User: The target is the dUTP diphosphatase of Denvervirus, possibly just one domain of it. Where does my 70-residue minibinder sit on it?
Target sequence: MKIKIKMFEDDPLFKPKRAHYNDAGADVRSTVDTVILPGQTVKIPLGFGLELPDGYMGVMMSRSGLASKGLVSQNAPVDSGYKGQVHAILTNTTNLAMTIDRFTRVAQLVIVPIMVADFVEEFGNERTSDGFGSTGIK
Starting binder: MTKEEVLKEFEENVPSHLKALGELYGRKKKRKGKLSKKDDEYFLSIYENGMEWVIEQAKEKLKKAEEEEQ

Modelled complex:
Amino acid sequence: MKIKIKMFEDDPLFKPKRAHYNDAGADVRSTVDTVILPGQTVKIPLGFGLELPDGYMGVMMSRSGLASKGLVSQNAPVDSGYKGQVHAILTNTTNLAMTIDRFTRVAQLVIVPIMVADFVEEFGNERTSDGFGSTGIK
Amino acid sequence: MTKEEVLKEFEENVPSHLKALGELYGRKKKRKGKLSKKDDEYFLSIYENGMEWVIEQAKEKLKKAEEEEQ
């Protein structure tokens, strides 16, 4: 499957790249130098945009090496209609200031198929009132 | 957190931020040779925004610590 990208940075290093052909995620890099203070969450521009097909989302997932050091990626979805520059949303869960240099691999991009559902206020007649375990209480 | 723990955290965060910023600035200068006025303004903005964050977090935690001592 091919995903078209729009580059917001001239350097080709900002193009998402898999380390191995079958990896779930492609490495993405920070375009900026920044400090992430203890407990702080920051948005880091990644230098590209995605042209996602309908029924797909992008998600910036943590890199295990950074997550084990306490720098974690929030998994906010990138919608198929979004055409702007994408960001990694990183939280420093430690008590020490952390730095991110430009070009540092800060997350991995995963493309996920999704069901775009219509939500309706209808229930099937086959369902009984069996209690919490089957349908929950409203 | 106690008031004392919040104040100690604040005392540590200020120099930690300066150290981190200085290391980041130094690495960029080494890589680039000479930093522009725009580069300097950007790093000053990181410092300023980071200090605002540190101050607001400390104020919020102190307020919560005082409420828990009642």
């Amino acid at each position: 499957m091919k995903i078209k990208i729009k580059m917001f940075e001239d350097d080709p290093l900002f193009k998402p790249k898999r380390a191995h052909y079958n990896d779930a995620g492609a490495d993405v890099r920070s375009t900026v130098d920044t400090v992430i203070l203890p407990g702080q969450t920051v948005k880091i521009p990644l230098g590209f945009g995605l042209e996602l097909p309908d029924g797909y989302m992008g998600v910036m997932m943590s890199r295990s090496g950074l997550a084990s050091k306490g720098l974690v990626s929030q998994n906010a979805p990138v919608d198929s209609g979004y055409k702007g520059q994408v960001h990694a949303i990183l939280t420093n869960t430690t008590n020490l200031a952390m730095t991110i240099d430009r070009f540092t691999r800060v997350a991995q991009l995963v493309i996920v198929p999704i069901m775009v559902a219509d939500f309706v206020e209808e229930f099937g007649n086959e369902r009984t009132s069996d209690g919490f375990g089957s349908t929950g209480i409203k | 957190m106690t008031k004392e723990e919040v104040l100690k955290e604040f005392e540590e965060n200020v120099p930690s931020h300066l150290k981190a910023l200085g290391e980041l600035y130094g690495r960029k200068k080494k890589r680039k040779g000479k930093l522009s006025k725009k580069d300097d303004e950007y790093f000053l903005s990181i410092y300023e925004n980071g200090m605002e964050w540190v101050i607001e977090q400390a104020k919020e935690k102190l307020k919560k610590a005082e409420e828990e001592e009642q």

Expert: On a patch of strands and loops spanning target residues 32–35, 37–40, 95–97 and 99–102. All structures and binding outcomes here are computed, with no experimental support. The best design so far serves as the template for each candidate.

User: How does Leu24→Ser + Lys28→Glu compare with the template in predicted affinity?

Expert: It is predicted to fall far short. In the template's first helix, Leu24 packs against target Asp33, Thr34, Thr99 and Asp101, while Lys28 forms a salt bridge with Asp33. The candidate has no reliable docked structure. Lost packing and charge repulsion are both plausible causes, but they cannot be separated.

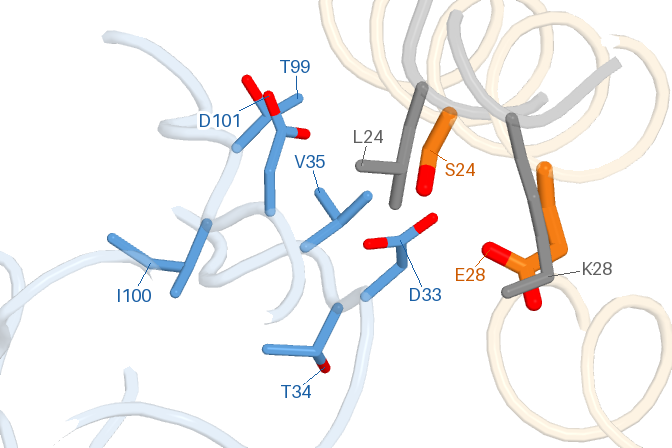
Leu24→Ser + Lys28→Glu near target Asp33, Thr34, Thr99 and Asp101, with old side chains gray, new ones orange and target residues blue. Only one of the repeated predictions is pictured each time, with dashes for its possible hydrogen bonds; some don't hold up in repeat predictions, and the text doesn't count them.

User: Predict the consequence of Lys28→Asn + Tyr42→Ile for target engagement.

Expert: Weaker engagement is expected. Asn28 replaces the salt bridge to target Asp33 with a hydrogen bond. In the binder's second helix, Tyr42 hydrogen-bonds to Asp33's backbone, whereas Ile42 makes no lasting contact. Either change could be responsible.

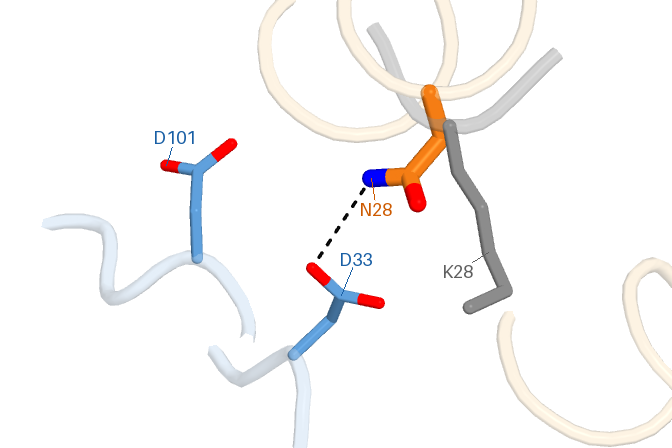
Lys28→Asn beside target Asp33 and Asp101.

User: I need a binder at least as good as the template. Does Phe43→Leu clear that bar?

Expert: No, it is predicted to fall short. Phe43, in the second helix, rests against target Asp33, and leucine loses that contact. The smaller side chain probably lacks the ring's reach.

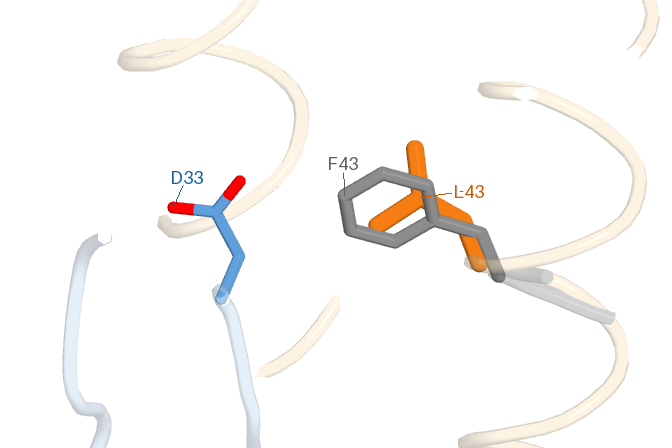
Phe43→Leu beside target Asp33.

User: Is Trp53→Lys predicted to bind more weakly than the template, or more strongly?

Expert: More weakly, the prediction says. Trp53, further along the second helix, covers target Leu37, Gly39 and Gln40. Lysine keeps only Leu37, which binder Val54 now also packs against. A flexible chain seems a poor substitute for the broad indole ring.

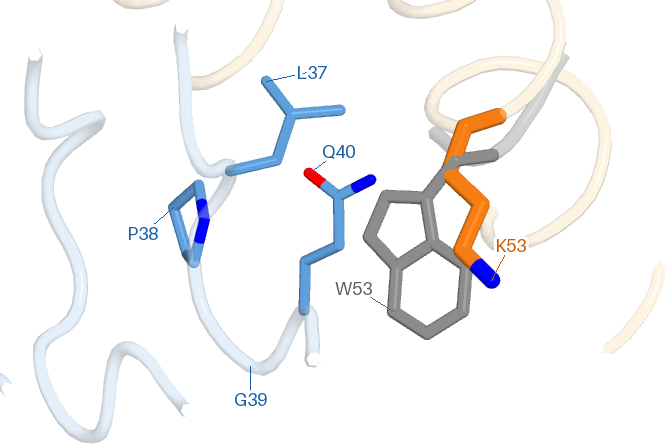
Trp53→Lys beside target Leu37, Pro38, Gly39 and Gln40.

User: What happens to binding with Phe43→Arg?

Expert: Predicted binding gets much weaker. Arginine might in principle pair with target Asp33, which Phe43 packs against, but no dependable complex emerges. Together with the leucine result, this suggests the position needs its large nonpolar ring.

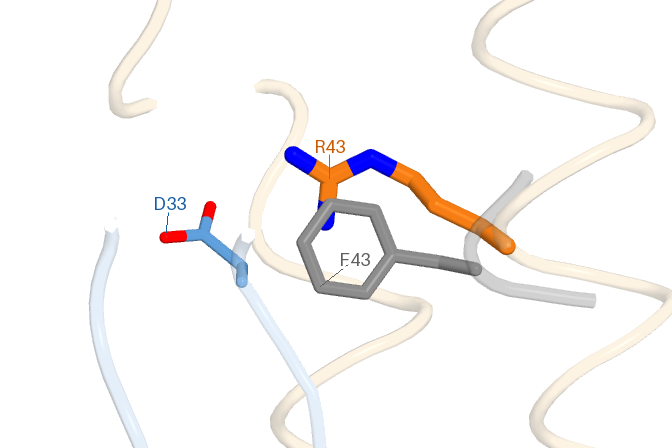
Phe43→Arg beside target Asp33.

User: How does Arg31→Leu compare with the template?

Expert: Its predicted affinity is lower. Arg31, in the first helix, only grazes target Asp33 and Arg102, and leucine has no consistent contact. Such a small loss hardly explains the result, though positive charge may help near the target's aspartates.

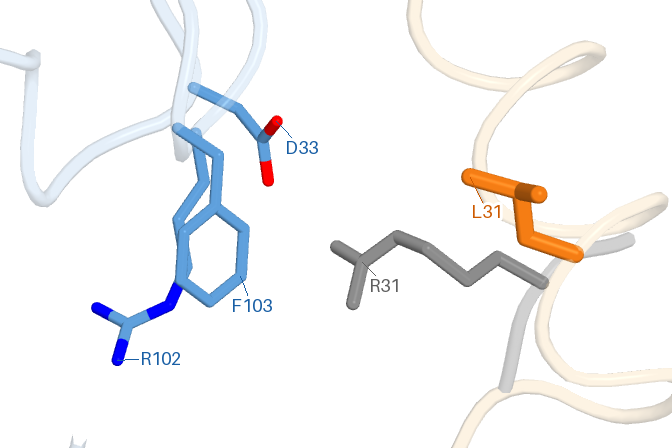
Arg31→Leu near target Asp33, Arg102 and Phe103.

User: What does Arg27→Asn do to engagement?

Expert: Little change is predicted, so the template stays. Arg27, also in the first helix, hydrogen-bonds to target Thr99 and forms a salt bridge with Asp101 while packing against it. Asparagine gives up Thr99 and the bridge, but packs on Asp101 and hydrogen-bonds to it. Binder Val54 also gains packing on target Leu37. These contacts may offset the losses.

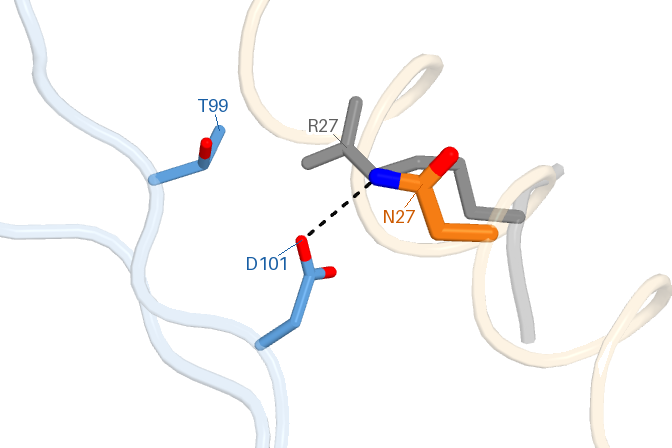
Arg27→Asn beside target Thr99 and Asp101.

User: Is Arg31→Ser at least as good as the template?

Expert: No, the prediction puts it behind. Serine, like leucine, loses the faint contacts with target Asp33 and Arg102. With both a polar and a nonpolar replacement faring worse, arginine's charge or length probably matters.

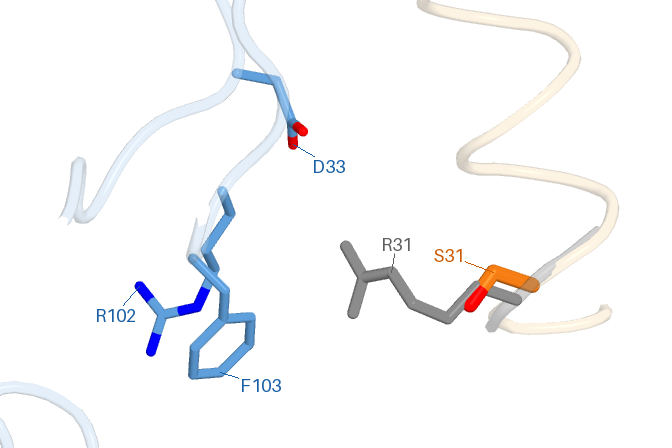
Arg31→Ser near target Asp33, Arg102 and Phe103.

User: Is Leu24→Gln expected to bind more weakly or more strongly?

Expert: More weakly, as modelled. Glutamine keeps leucine's packing on target Asp33, Thr34 and Thr99, trades packing on Asp101 for a hydrogen bond, and bonds to the backbones of Thr34 and Ile100. Meanwhile, binder Ala20 loses target Val35. The new bonds may not repay the cost of stripping water from an amide.

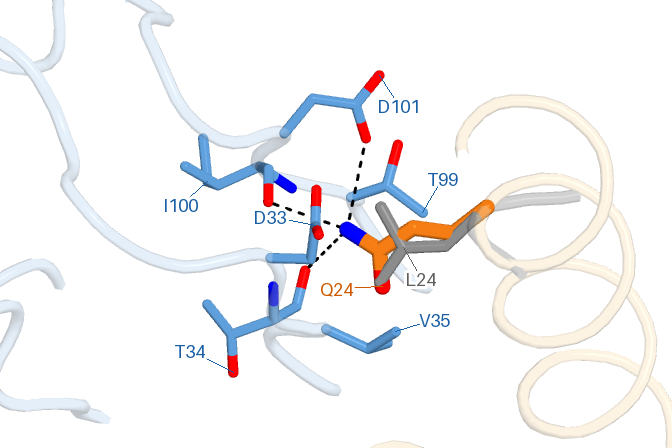
Leu24→Gln among target Asp33, Thr34, Thr99, Ile100 and Asp101.

User: What happens if we go with Val54→Ile?

Expert: Predicted binding improves, and this becomes the template. Val54, in the second helix, just brushes target Leu37, while isoleucine packs against it. The extra carbon likely closes a gap between nonpolar surfaces.

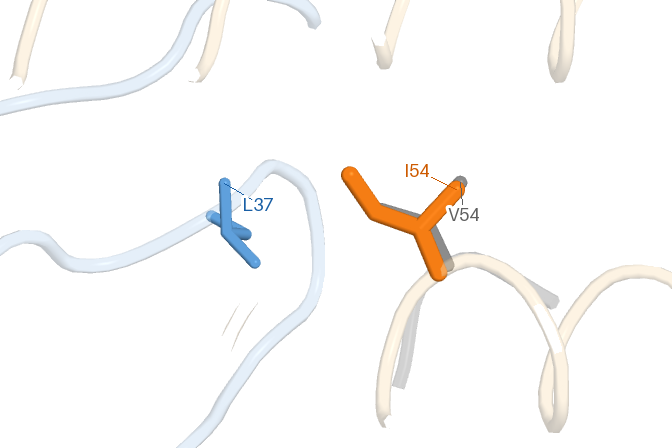
Val54→Ile beside target Leu37.

User: How does Tyr42→His compare in computed affinity?

Expert: It is predicted to match the template closely, and is not carried forward. In this template, Tyr42 both packs on target Asp33 and hydrogen-bonds to its backbone. Histidine keeps the bond but not the packing, while binder Lys28 gains packing there. The bond may be the more important job.

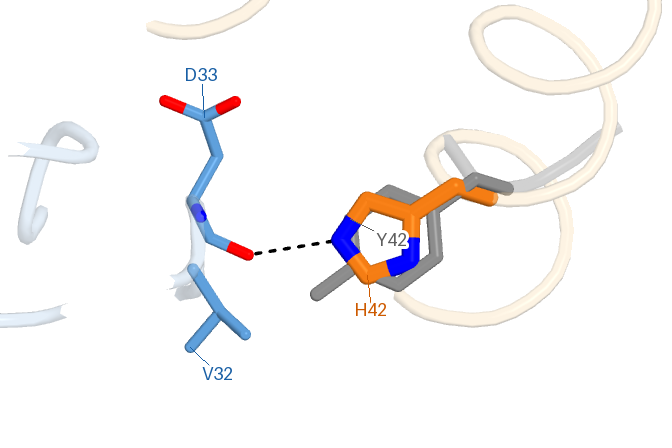
Tyr42→His beside target Val32 and Asp33.

User: Predict the consequence of Trp53→Ser.

Expert: Much weaker engagement is expected. Trp53 now spans target Leu37, Pro38, Gly39 and Gln40, whereas serine scarcely reaches Leu37. Binder Leu21 gains packing on target Val35, apparently too little to compensate. As with lysine, the likely cost is an uncovered loop and strand.

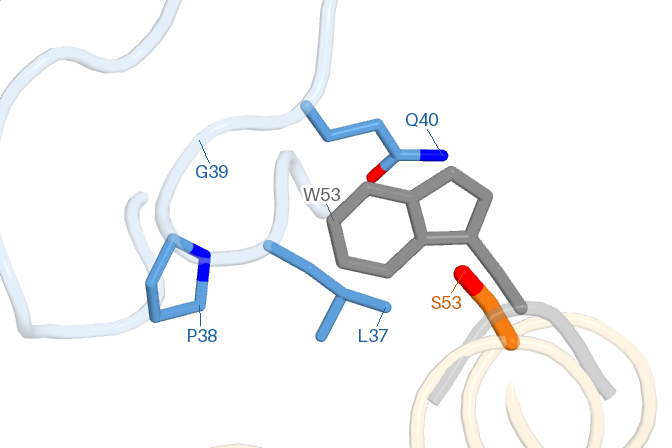
Trp53→Ser beside target Leu37, Pro38, Gly39 and Gln40.

User: Does His17→Phe clear the template's bar?

Expert: Yes, it is predicted to surpass it and becomes the new template. Both rings pack from the first helix onto target Val35 and Leu37, while on Val35 binder Leu21 gains contact and Ala20 loses it. Phenylalanine's nonpolar ring presumably suits these hydrophobic partners better.

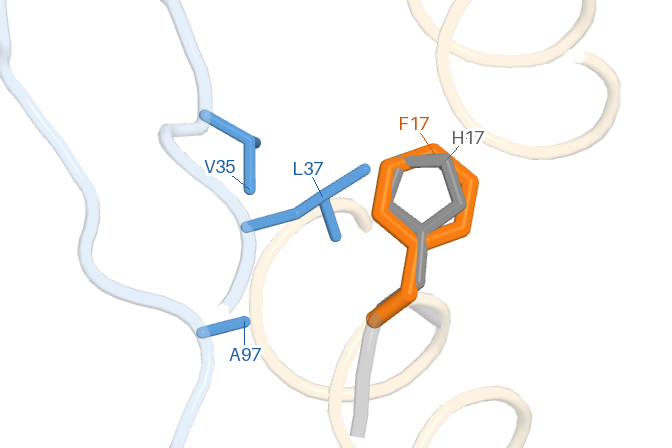
His17→Phe near target Val35, Leu37 and Ala97.

User: Is Pro15→Lys + Leu21→Phe predicted to bind more weakly or more strongly?

Expert: More strongly, by the prediction, and both mutations join the template. In the first helix, neither proline nor lysine at 15 holds a target contact, and Phe21 only skims target Val35, where Leu21 packs. Binder Ser16 gains packing on target Leu96. The helix may settle differently, but the contacts don't clearly explain the gain, and neither mutation can take sole credit.

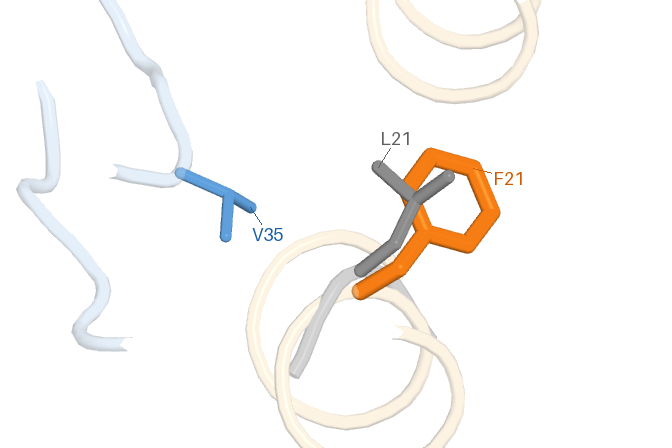
Leu21→Phe beside target Val35.

User: What happens to binding with Leu24→Ala?

Expert: It is expected to weaken. Of leucine's packing against target Asp33, Thr34, Thr99 and Asp101, alanine retains only Thr99. Taken with glutamine, this suggests the position needs both bulk and nonpolar character.

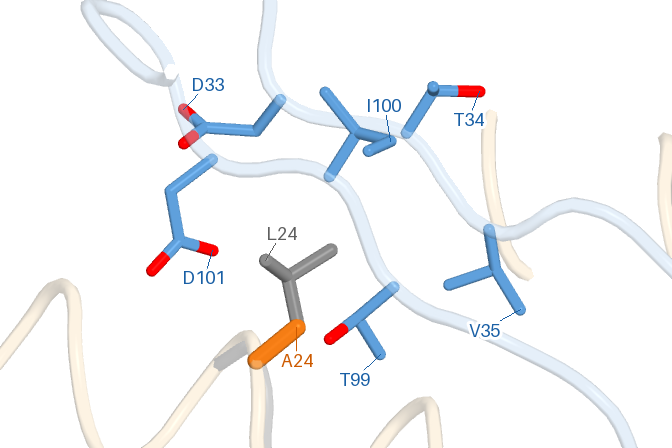
Leu24→Ala among target Asp33, Thr34, Thr99 and Asp101.

User: How does Arg27→Val + Lys28→Arg compare with the template?

Expert: Its predicted affinity is far lower. Arg28 preserves lysine's packing and salt bridge with target Asp33. Val27 loses the bond to target Thr99 and the bridge to Asp101, which it hardly touches. Binder Leu24 also loses its packing on Asp101, and Arg31 the salt bridge it makes there in this template, though Ala20 regains target Val35. The loss of contacts around Asp101 is a likely cause, but neither mutation is tested alone.

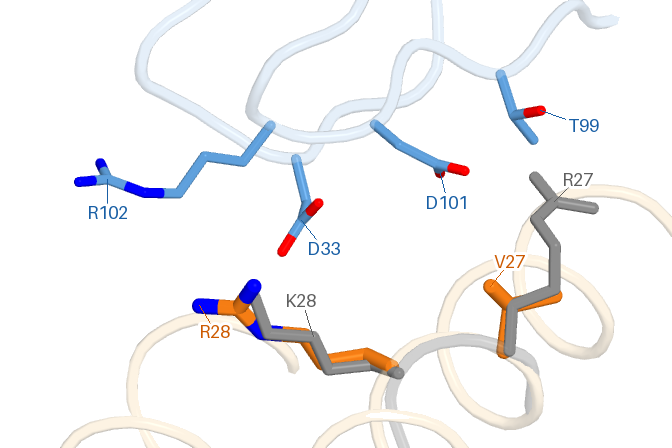
Arg27→Val + Lys28→Arg near target Asp33, Thr99, Asp101 and Arg102.

User: Which design is best overall?

Expert: The one carrying Pro15→Lys + His17→Phe + Leu21→Phe + Val54→Ile. Its interface is confidently modelled, and its predicted binding is far better than the starting design's.
Final binder: MTKEEVLKEFEENVKSFLKAFGELYGRKKKRKGKLSKKDDEYFLSIYENGMEWIIEQAKEKLKKAEEEEQ

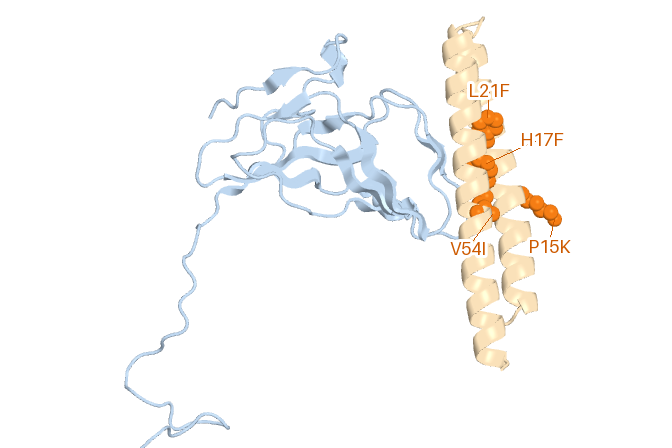
The final complex, with the target pale blue, the binder pale orange and side chains that differ from the start as orange spheres.

User: What does this target want from a binder?

Expert: The predictions favor broad nonpolar cover from target Val35 to Gln40. That means Phe17 on Val35 and Leu37, Ile46 on Val35, Ile54 on Leu37, and the large ring of Trp53 across target residues 37–40. Binder Ser16 and Ala20 add contacts at target Leu96 and Ala97.

Around target Asp33 and Asp101, they favor packing from Leu24 and Phe43 alongside polar partners. Lys28 pairs with Asp33, and Arg27 and Arg31 with Asp101, although asparagine does about as well at 27. Position 42 appears to need a hydrogen bond to Asp33's backbone, from tyrosine or histidine.

They argue against shrinking Leu24 or making it polar, giving up the rings at binder positions 43 and 53, swapping Arg31 for a shorter neutral residue, or combining mutations that strip contacts from either aspartate.